The target is a KH domain-containing protein from Gloeobacterales, and the sequence used here may be just one domain of it. The site combines an acidic stretch of loops and helical turns with a neighbouring patch of strands. The binder is an antibody Fv. All structures and binding effects described here are computational predictions, not measurements.

Target sequence: MVVNPDSVRPDYRQLTIFLVKPLLDSPEQLVVSSETTLGGRRIRLRIAFDGEDKGRVFGRGGRTINAIRALVECAGRAAEQDVNLEVYE

Starting design: VH: QVQLVQSGSEVKKPGASVTVSCKASGYTFTIYPIHWVRQAPGQGLEWIGWIHPKLNETNYGQKFEDRVSMTRETSISTAYMELRSLRSDDTAVYYCLTMIRRGGRYNTYWGQGTLVTVSS VL: DIQMTQSPSTLSASVGDRVTITCRASQTVKIYVAWYQQKPGKAPNILIYKASNLVNGVPARFSGGGSGTEFTLTISGLQPDDFATYYCQQLWSESHTFGQGTKVEIK

The two are predicted to dock like this:
Amino acid sequence: MVVNPDSVRPDYRQLTIFLVKPLLDSPEQLVVSSETTLGGRRIRLRIAFDGEDKGRVFGRGGRTINAIRALVECAGRAAEQDVNLEVYE
Amino acid sequence: QVQLVQSGSEVKKPGASVTVSCKASGYTFTIYPIHWVRQAPGQGLEWIGWIHPKLNETNYGQKFEDRVSMTRETSISTAYMELRSLRSDDTAVYYCLTMIRRGGRYNTYWGQGTLVTVSS
Amino acid sequence: DIQMTQSPSTLSASVGDRVTITCRASQTVKIYVAWYQQKPGKAPNILIYKASNLVNGVPARFSGGGSGTEFTLTISGLQPDDFATYYCQQLWSESHTFGQGTKVEIK
């Protein structure tokens, strides 16, 4: 994972790949989309992966995906951005 | 019965553009990326990029970033690859493919290929 | 992009021979390598995924191995149907690069 050295704004797509890819049995199916709105203040992340990896990505009681959301949201707050992560199978 | 059917062969002049289509059937088009690969005569396989039909997200090989565009029309389960500013070394067979894993079984499904010839 | 280098480029063999094709990655791709067979005028067919997993319907004489940066495809007891060109592909990075190919020819 690489954070842009000239900015407090992380590369949220690369951060999300870094967090999700190790969980997958089929990493070649991982797609991460990042959309910026409101002049750069809102970041919408969408991820898709092979449906057979759903349990690995979510974890028991959704604990793994929720931890991932918390991390990307926290990085966003540090950069004064609202970051939202949506899962598409 | 997964099937990818591509458009027919093309002959182009240097500087032109070409669009190859890839119509998918036999599976849920929107949930698997479509990859594009080419093969110049007598040469090996070269990965160009992919598009995810649901997210409309693309990823291109570094060599192609400035000249390729991948799109799709979900209502007809069809992916498109446009290659611009054609050169003679773009002469190749262009393939679309998808990778599907179901019930622990993995396979790849390839289109029949589209020959694009670039000559003066 | 991760470079994949196959060796040999061409291999001459007889029916019944054991042949081994090697693929080397410029950096680790862990186990995420696939192997393909291609016959003239046709699209490739996958043989192996994740370095060593045989695709359903592929004959048991095909096997794969390796991890990290070095990978092999082995054909034990070469058959007439196996004279073809073989490619490795890494699927670990975002660019899914192929090796340059190995042509297996009848001796």
């Amino acid at each position: 994972m690489v954070v842009n050295p000239d900015s407090v704004r992380p590369d949220y797509r690369q951060l999300t790949i870094f967090l999700v890819k190790p969980l997958l049995d089929s990493p070649e199916q991982l797609v991460v989309s990042s959309e910026t709105t409101l002049g750069g203040r809102r970041i919408r992340l969408r991820i898709a992966f092979d449906g057979e990896d759903k349990g690995r990505v979510f974890g028991r009681g959704g604990r793994t995906i929720n931890a991932i959301r918390a991390l990307v949201e926290c990085a966003g707050r540090a950069a004064e951005q609202d970051v939202n992560l949506e899962v598409y199978e | 019965q997964v099937q990818l059917v591509q458009s027919g062969s093309e002959v182009k002049k240097p500087g032109a553009s070409v669009t190859v289509s890839c119509k998918a059937s036999g599976y849920t088009f929107t949930i698997y990326p479509i990859h594009w690969v080419r093969q110049a005569p007598g040469q090996g396989l070269e990965w160009i990029g992919w598009i995810h039909p649901k997210l409309n997200e693309t990823n291109y090989g570094q060599k192609f970033e400035d000249r390729v565009s991948m799109t799709r029309e979900t209502s007809i389960s069809t992916a498109y690859m446009e290659l611009r500013s054609l050169r003679s070394d773009d002469t190749a067979v262009y393939y679309c493919l998808t990778m599907i894993r179901r019930g622990g079984r993995y396979n790849t499904y390839w289109g029949q290929g589209t020959l694009v010839t670039v000559s003066s | 992009d991760i470079q994949m280098t196959q060796s040999p480029s061409t291999l001459s063999a007889s029916v019944g021979d054991r042949v081994t094709i090697t693929c080397r990655a410029s950096q680790t791709v862990k186990i995420y390598v696939a192997w393909y067979q291609q016959k003239p005028g046709k699209a490739p067919n996958i043989l192996i995924y994740k370095a060593s997993n045989l695709v359903n319907g592929v004959p048991a004489r095909f096997s794969g191995g390796g991890s990290g940066t070095e990978f092999t495809l082995t054909i034990s007891g070469l058959q007439p149907d196996d004279f073809a060109t073989y490619y490795c592909q890494q699927l670990w990075s975002e660019s899914h690069t192929f090796g340059q190919g190995t042509k297996v020819e009848i001796k």

Numbering is sequential along each chain. Binder residues are labelled heavy or light, and unlabelled residues belong to the target.

At the start, which serves as the first lead, heavy CDR-H2 covers the strand patch around Val31, Ser33, Arg46, Ala48 and Tyr88. Heavy CDR-H3 reaches Asp25, Ser26, Gln29 and Glu52. The light chain meets Arg13, Gln14, Lys21, Asp25, Pro27 and Glu28.

Design 1 combines heavy Trp50→Val, heavy Leu55→Trp and heavy Gly103→Tyr, and the predicted effect is negative. Heavy Trp55 spreads further over the strands than leucine, adding Ser33, Ile47 and Ala48. However, the small heavy Val50 loses the tryptophan's packing on Val31, and heavy Tyr103 gives up the backbone hydrogen bond to Glu52 without finding a stable contact. These losses may outweigh the wider coverage, and the starting design remains the current lead.

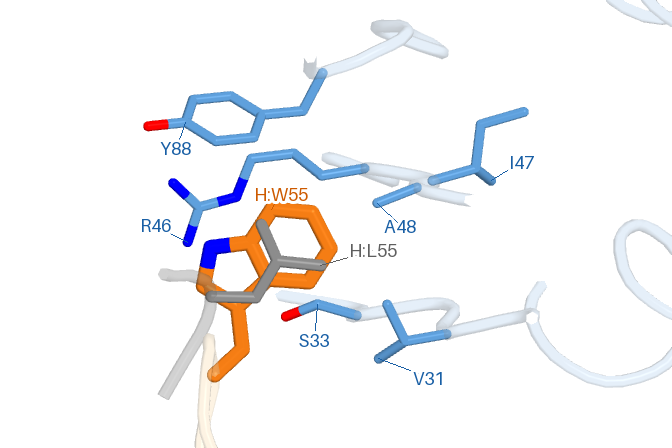
Heavy Leu55→Trp beside Val31, Ser33, Arg46, Ile47, Ala48 and Tyr88, with the old side chain gray, the new one orange and target residues blue. Throughout, dashed lines are the polar contacts of just the one model drawn; the text follows the consensus of the predictions, so the two can differ.

Design 2 carries heavy Gly103→Arg, heavy Tyr106→Arg and light His96→Phe. Predicted binding is improved, and it becomes the current lead. Where the tyrosine only grazed Glu28, heavy Arg106 forms salt bridges with Asp25 and Glu28 and hydrogen bonds to Ser26 and the Asp25 backbone. Heavy Arg103 keeps the backbone bond to Glu52, light Phe96 rests on Glu28 as histidine did, and heavy Arg101 now packs against Asp50. Extra positive charge plausibly suits this acidic surface, but no single mutation can take the credit.

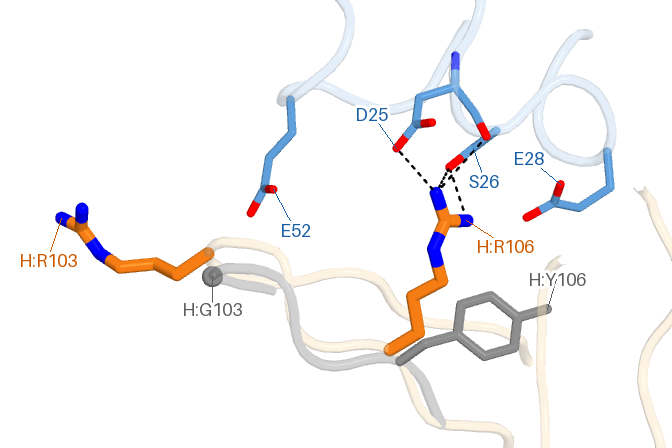
Heavy Tyr106→Arg and heavy Gly103→Arg with Asp25, Ser26, Glu28 and Glu52.

Design 3, with heavy Arg101→Tyr, light Trp92→Leu and light Glu94→His, is far inferior to the current lead by the score. Heavy Arg101 pairs with Asp25, Asp50, Glu52 and Asp53 and hydrogen bonds to Ser26, whereas the uncharged tyrosine only leans on Asp50 and Glu52. Light Leu92 keeps the backbone bond to Lys21 but no longer packs on it, and light His94 loses the links to Arg13 and Gln14. Heavy Arg103 and heavy Arg106 also let go of Glu52 and Asp25, respectively. The broken charge pairs are a likely cause, though the mutations are not tested separately.

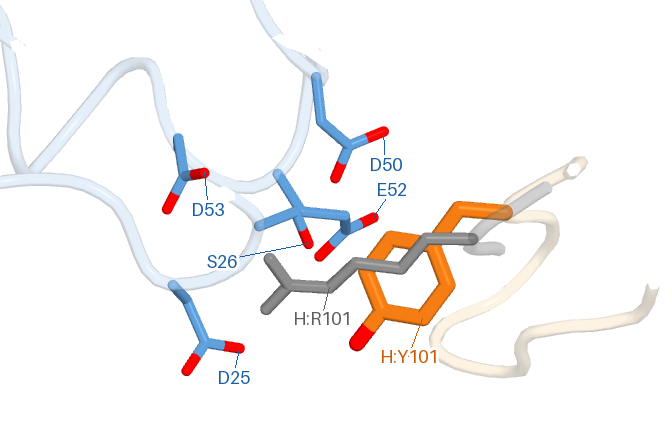
Heavy Arg101→Tyr among Asp25, Ser26, Asp50, Glu52 and Asp53.

Design 4 makes the single mutation heavy Leu55→Phe, which is predicted to be neutral and is not kept. The ring stays on Val31 and Tyr88 and trades Arg46 for Ala48, while heavy CDR-H3 loses some contacts, including the salt bridge to Asp53. Either hydrophobic side chain seems able to cover this patch.

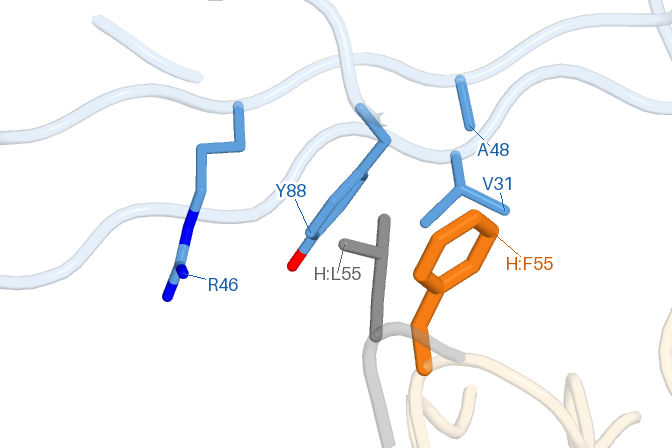
Heavy Leu55→Phe next to Val31, Arg46, Ala48 and Tyr88.

Design 5 pairs the reversions heavy Arg103→Gly and heavy Arg106→Tyr with light Tyr32→Trp. The set is expected to reduce affinity, so the current lead stays. Heavy Gly103 still bonds to Glu52 through the backbone, but heavy Tyr106 offers only a hydrogen bond to Glu28 in place of the arginine's network. Light Trp32 adds packing on Asp25 to that on Pro27. The drop could reflect lower positive charge, the bulkier ring, or both.

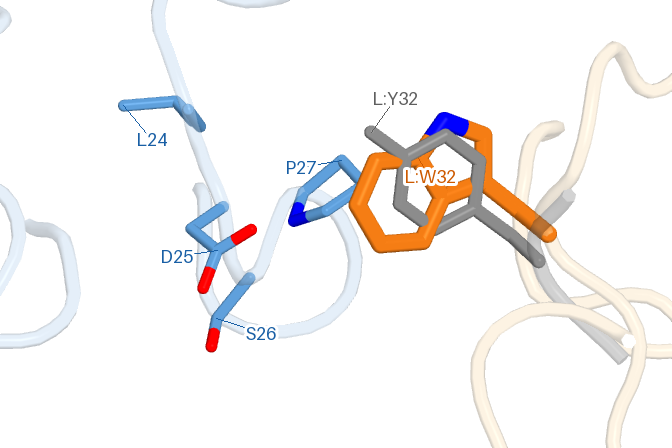
Light Tyr32→Trp near Leu24, Asp25, Ser26 and Pro27.

Design 6 introduces heavy Pro33→Leu in CDR-H1. The predicted effect is positive, making this the current lead. Proline only brushes Gln29, while leucine comes lightly against Glu28, Gln29 and Val31. Such faint contacts do not fully explain the gain; the longer side chain may fill space, or removing proline may relax the loop.

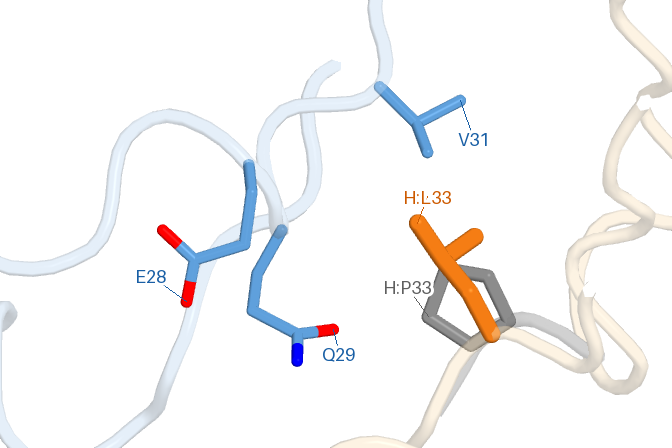
Heavy Pro33→Leu with Glu28, Gln29 and Val31.

In design 7, heavy Glu57→Asp leaves predicted binding unchanged and is not carried forward. The shorter acid keeps the packing on Val31 and the hydrogen bond to Ser33, loses the packing on Ser33, and forms a salt bridge with Arg46. A carboxylate of either length appears to fit here.

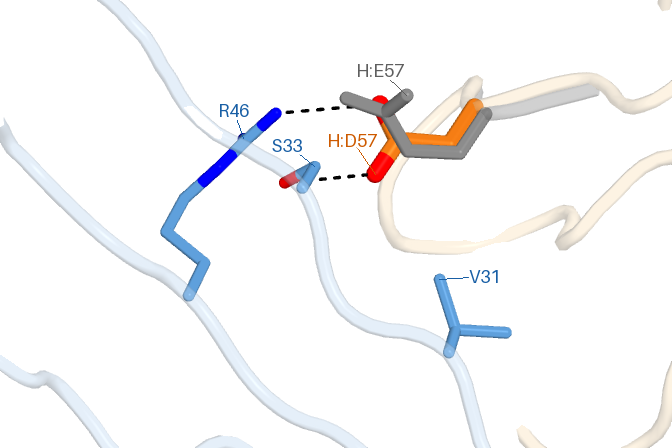
Heavy Glu57→Asp beside Val31, Ser33 and Arg46.

Design 8 tests heavy Tyr32→Asn and is level with the current lead by the score, so the tyrosine stays. Both side chains make only glancing contact with Gln29, which suggests that the ring contributes little to the interface.

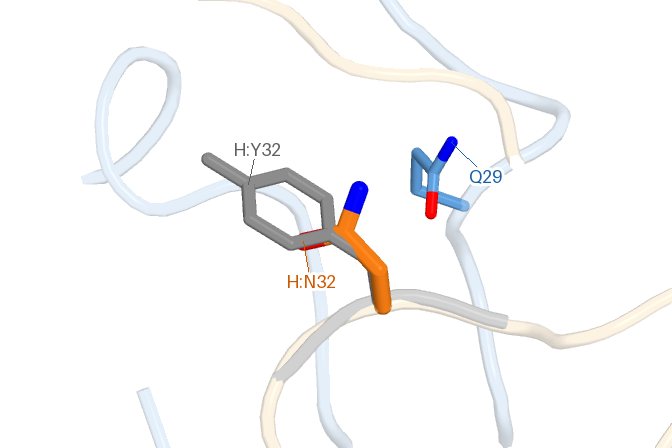
Heavy Tyr32→Asn near Gln29.

Design 9 makes the reversion heavy Arg106→Tyr alone. It is predicted to be neutral, and the arginine is retained. The salt bridges to Asp25 and Glu28 and the hydrogen bonds to Asp25 and Ser26 all disappear, leaving a tyrosine that just reaches Glu28. The contacts alone would suggest a loss, but the cost of stripping water from charged groups may offset what these bonds provide. Heavy Arg106 by itself is therefore unlikely to explain designs 2 and 5.

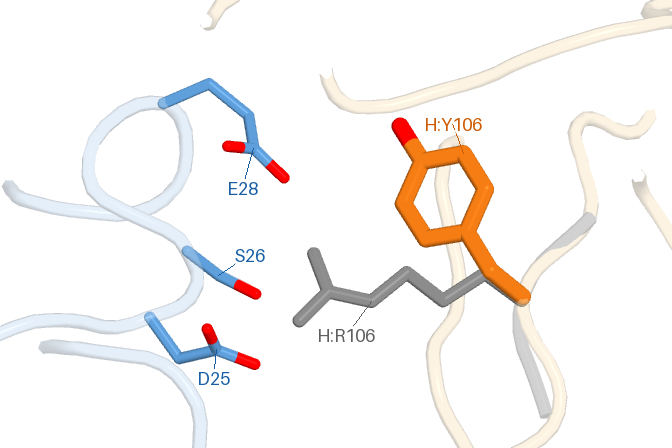
Heavy Arg106→Tyr with Asp25, Ser26 and Glu28.

Design 10 carries heavy Met99→Arg, which is expected to enhance affinity, and it takes over as the current lead. Both residues make the same backbone hydrogen bond to Gln29, so direct contacts do not account for the gain. Longer-range attraction to the acidic surface around Glu28 is one possibility.

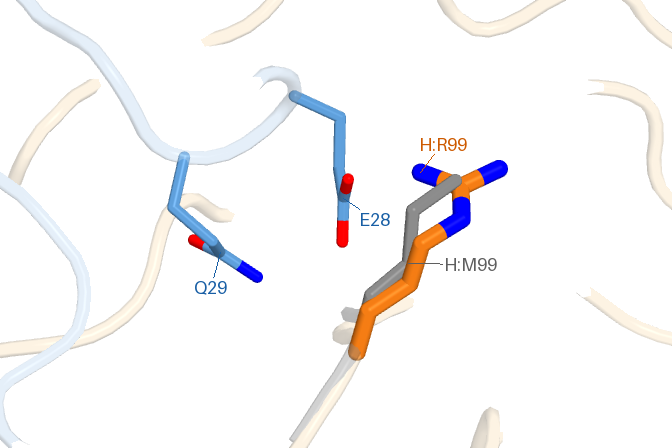
Heavy Met99→Arg next to Glu28 and Gln29.

With light Tyr32→Asn, design 11 shows no appreciable change in predicted binding, and the current lead stands. Tyrosine packs against Pro27, which asparagine hardly reaches. Elsewhere, heavy Arg106 gains packing on Asp25 and heavy His52 loses it on Ala48. The ring on Pro27 appears dispensable.

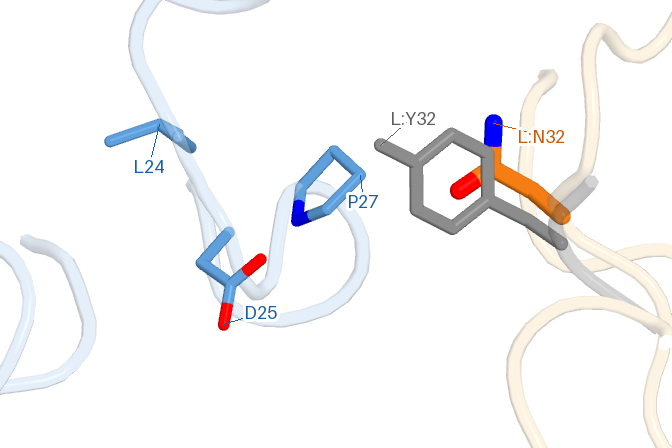
Light Tyr32→Asn near Leu24, Asp25 and Pro27.

Design 12 alters CDR-L3 with light Leu91→Val, light Glu94→Tyr and light Phe96→Leu. The combination is predicted to be deleterious and is dropped. Light Val91 sits more firmly on Glu28, and light Leu96 stays against it. Light Tyr94 exchanges the salt bridge to Arg13 for packing on that residue and hydrogen bonds to it and the Val32 backbone. Although heavy Arg99 gains a salt bridge to Glu28, heavy Glu57 loses its bond to Ser33 and the salt bridge it makes with Arg46 in the current lead. The new contacts may not repay the lost pairing with the target's arginines.

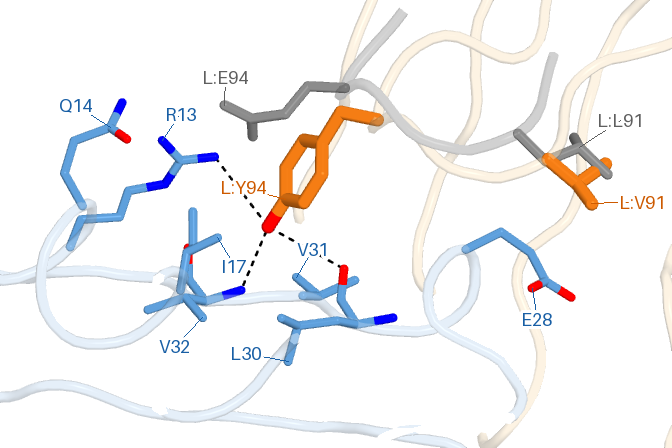
Light Glu94→Tyr and light Leu91→Val with Arg13, Gln14, Ile17, Glu28, Val31 and Val32.

Design 13 tries light Phe96→Lys, and the predicted effect is negligible, so phenylalanine stays. Lysine lies against Glu28 as the ring does, without forming a salt bridge, while heavy CDR-H2 gains some packing on the strands. Placing a positive charge beside an acid does not guarantee a predicted gain.

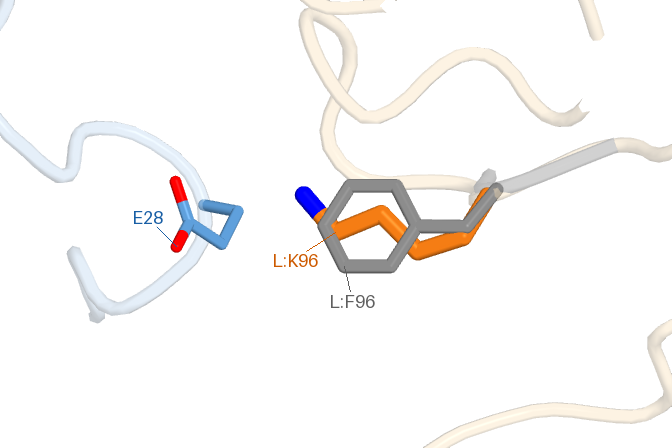
Light Phe96→Lys against Glu28.

Design 14 brings together heavy Tyr32→Ser, heavy Leu55→Ile and light Ser93→Asp. Predicted binding is reduced, and none is kept. Heavy Ser32 gains a hydrogen bond to Gln29, heavy Arg101 gains a salt bridge to Asp50, and light Asp93 stays as marginal to Lys21 as serine was. Heavy Ile55 holds Val31 but loses Tyr88, and heavy Glu57 loses its bond to Ser33. The β-branched isoleucine may cover the strands less well, though the added negative charge could also matter.

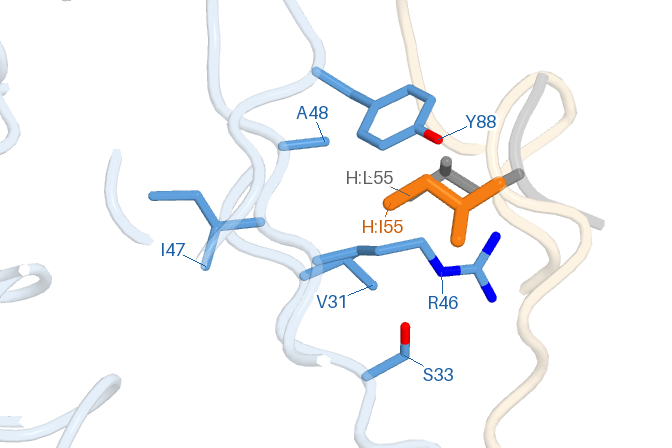
Heavy Leu55→Ile beside Val31, Ser33, Arg46, Ala48 and Tyr88.

Design 15 makes heavy Leu33→Gln, which is predicted to be neutral and is not adopted. In place of leucine's faint contacts, glutamine packs on Val31 and hydrogen bonds to the Glu28 backbone, while heavy His52 slips off Ala48. Since a polar residue does as well as leucine, the gain in design 6 probably comes from side-chain reach or the removal of proline more than from hydrophobicity.

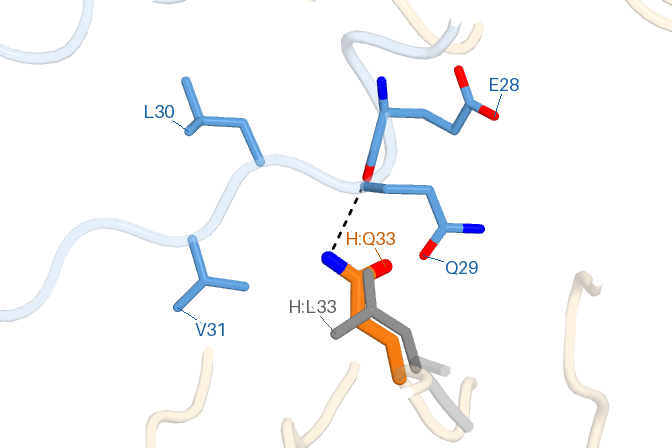
Heavy Leu33→Gln with Glu28, Gln29, Leu30 and Val31.

The best overall is design 10, which carries heavy Pro33→Leu, heavy Met99→Arg, heavy Gly103→Arg, heavy Tyr106→Arg and light His96→Phe. It is far superior to the starting design by the score, and its interface is modelled with confidence.

Final design: VH: QVQLVQSGSEVKKPGASVTVSCKASGYTFTIYLIHWVRQAPGQGLEWIGWIHPKLNETNYGQKFEDRVSMTRETSISTAYMELRSLRSDDTAVYYCLTRIRRRGRRNTYWGQGTLVTVSS VL: DIQMTQSPSTLSASVGDRVTITCRASQTVKIYVAWYQQKPGKAPNILIYKASNLVNGVPARFSGGGSGTEFTLTISGLQPDDFATYYCQQLWSESFTFGQGTKVEIK

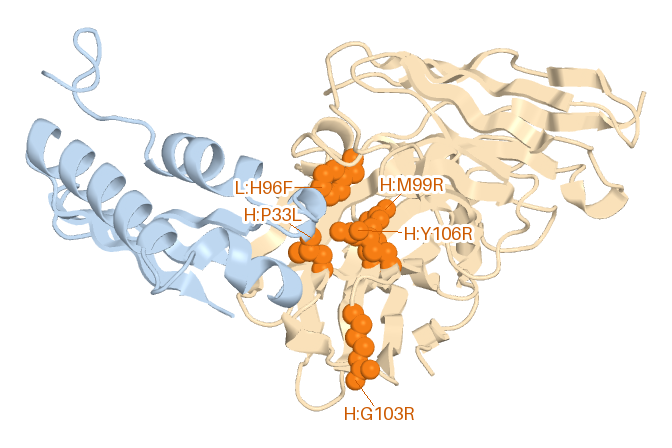
The whole final complex, with the target pale blue, the binder pale orange and side chains that differ from the start as orange spheres.

For this target, the predictions favor a positively charged heavy CDR-H3 facing Asp25, Glu28, Asp50, Glu52 and Asp53. Heavy Arg101 sits at the centre of that network, and arginine at heavy 99 is beneficial on its own. Heavy 103 bonds to Glu52 through the backbone as either arginine or glycine, and heavy 106 tolerates tyrosine despite the arginine's salt bridges.

On the strands, the favored arrangement has heavy Trp50 and heavy His52 on Val31, leucine or phenylalanine at heavy 55 reaching Tyr88, and an acid at heavy 57 for Ser33 and Arg46. Heavy 33 does better with leucine or glutamine than with proline. The best design also keeps light Trp92 on Lys21 and Pro27, light Glu94 on Arg13 and light Lys50 on Asp25. Heavy 32 and light 32 both accept asparagine, and light 96 accepts lysine.

The predictions argue against removing the charge at heavy 101 or light 94, shrinking heavy Trp50 or light Trp92, and placing tyrosine at heavy 103 or isoleucine at heavy 55. Each of these appears only alongside other mutations, so the individual costs remain uncertain.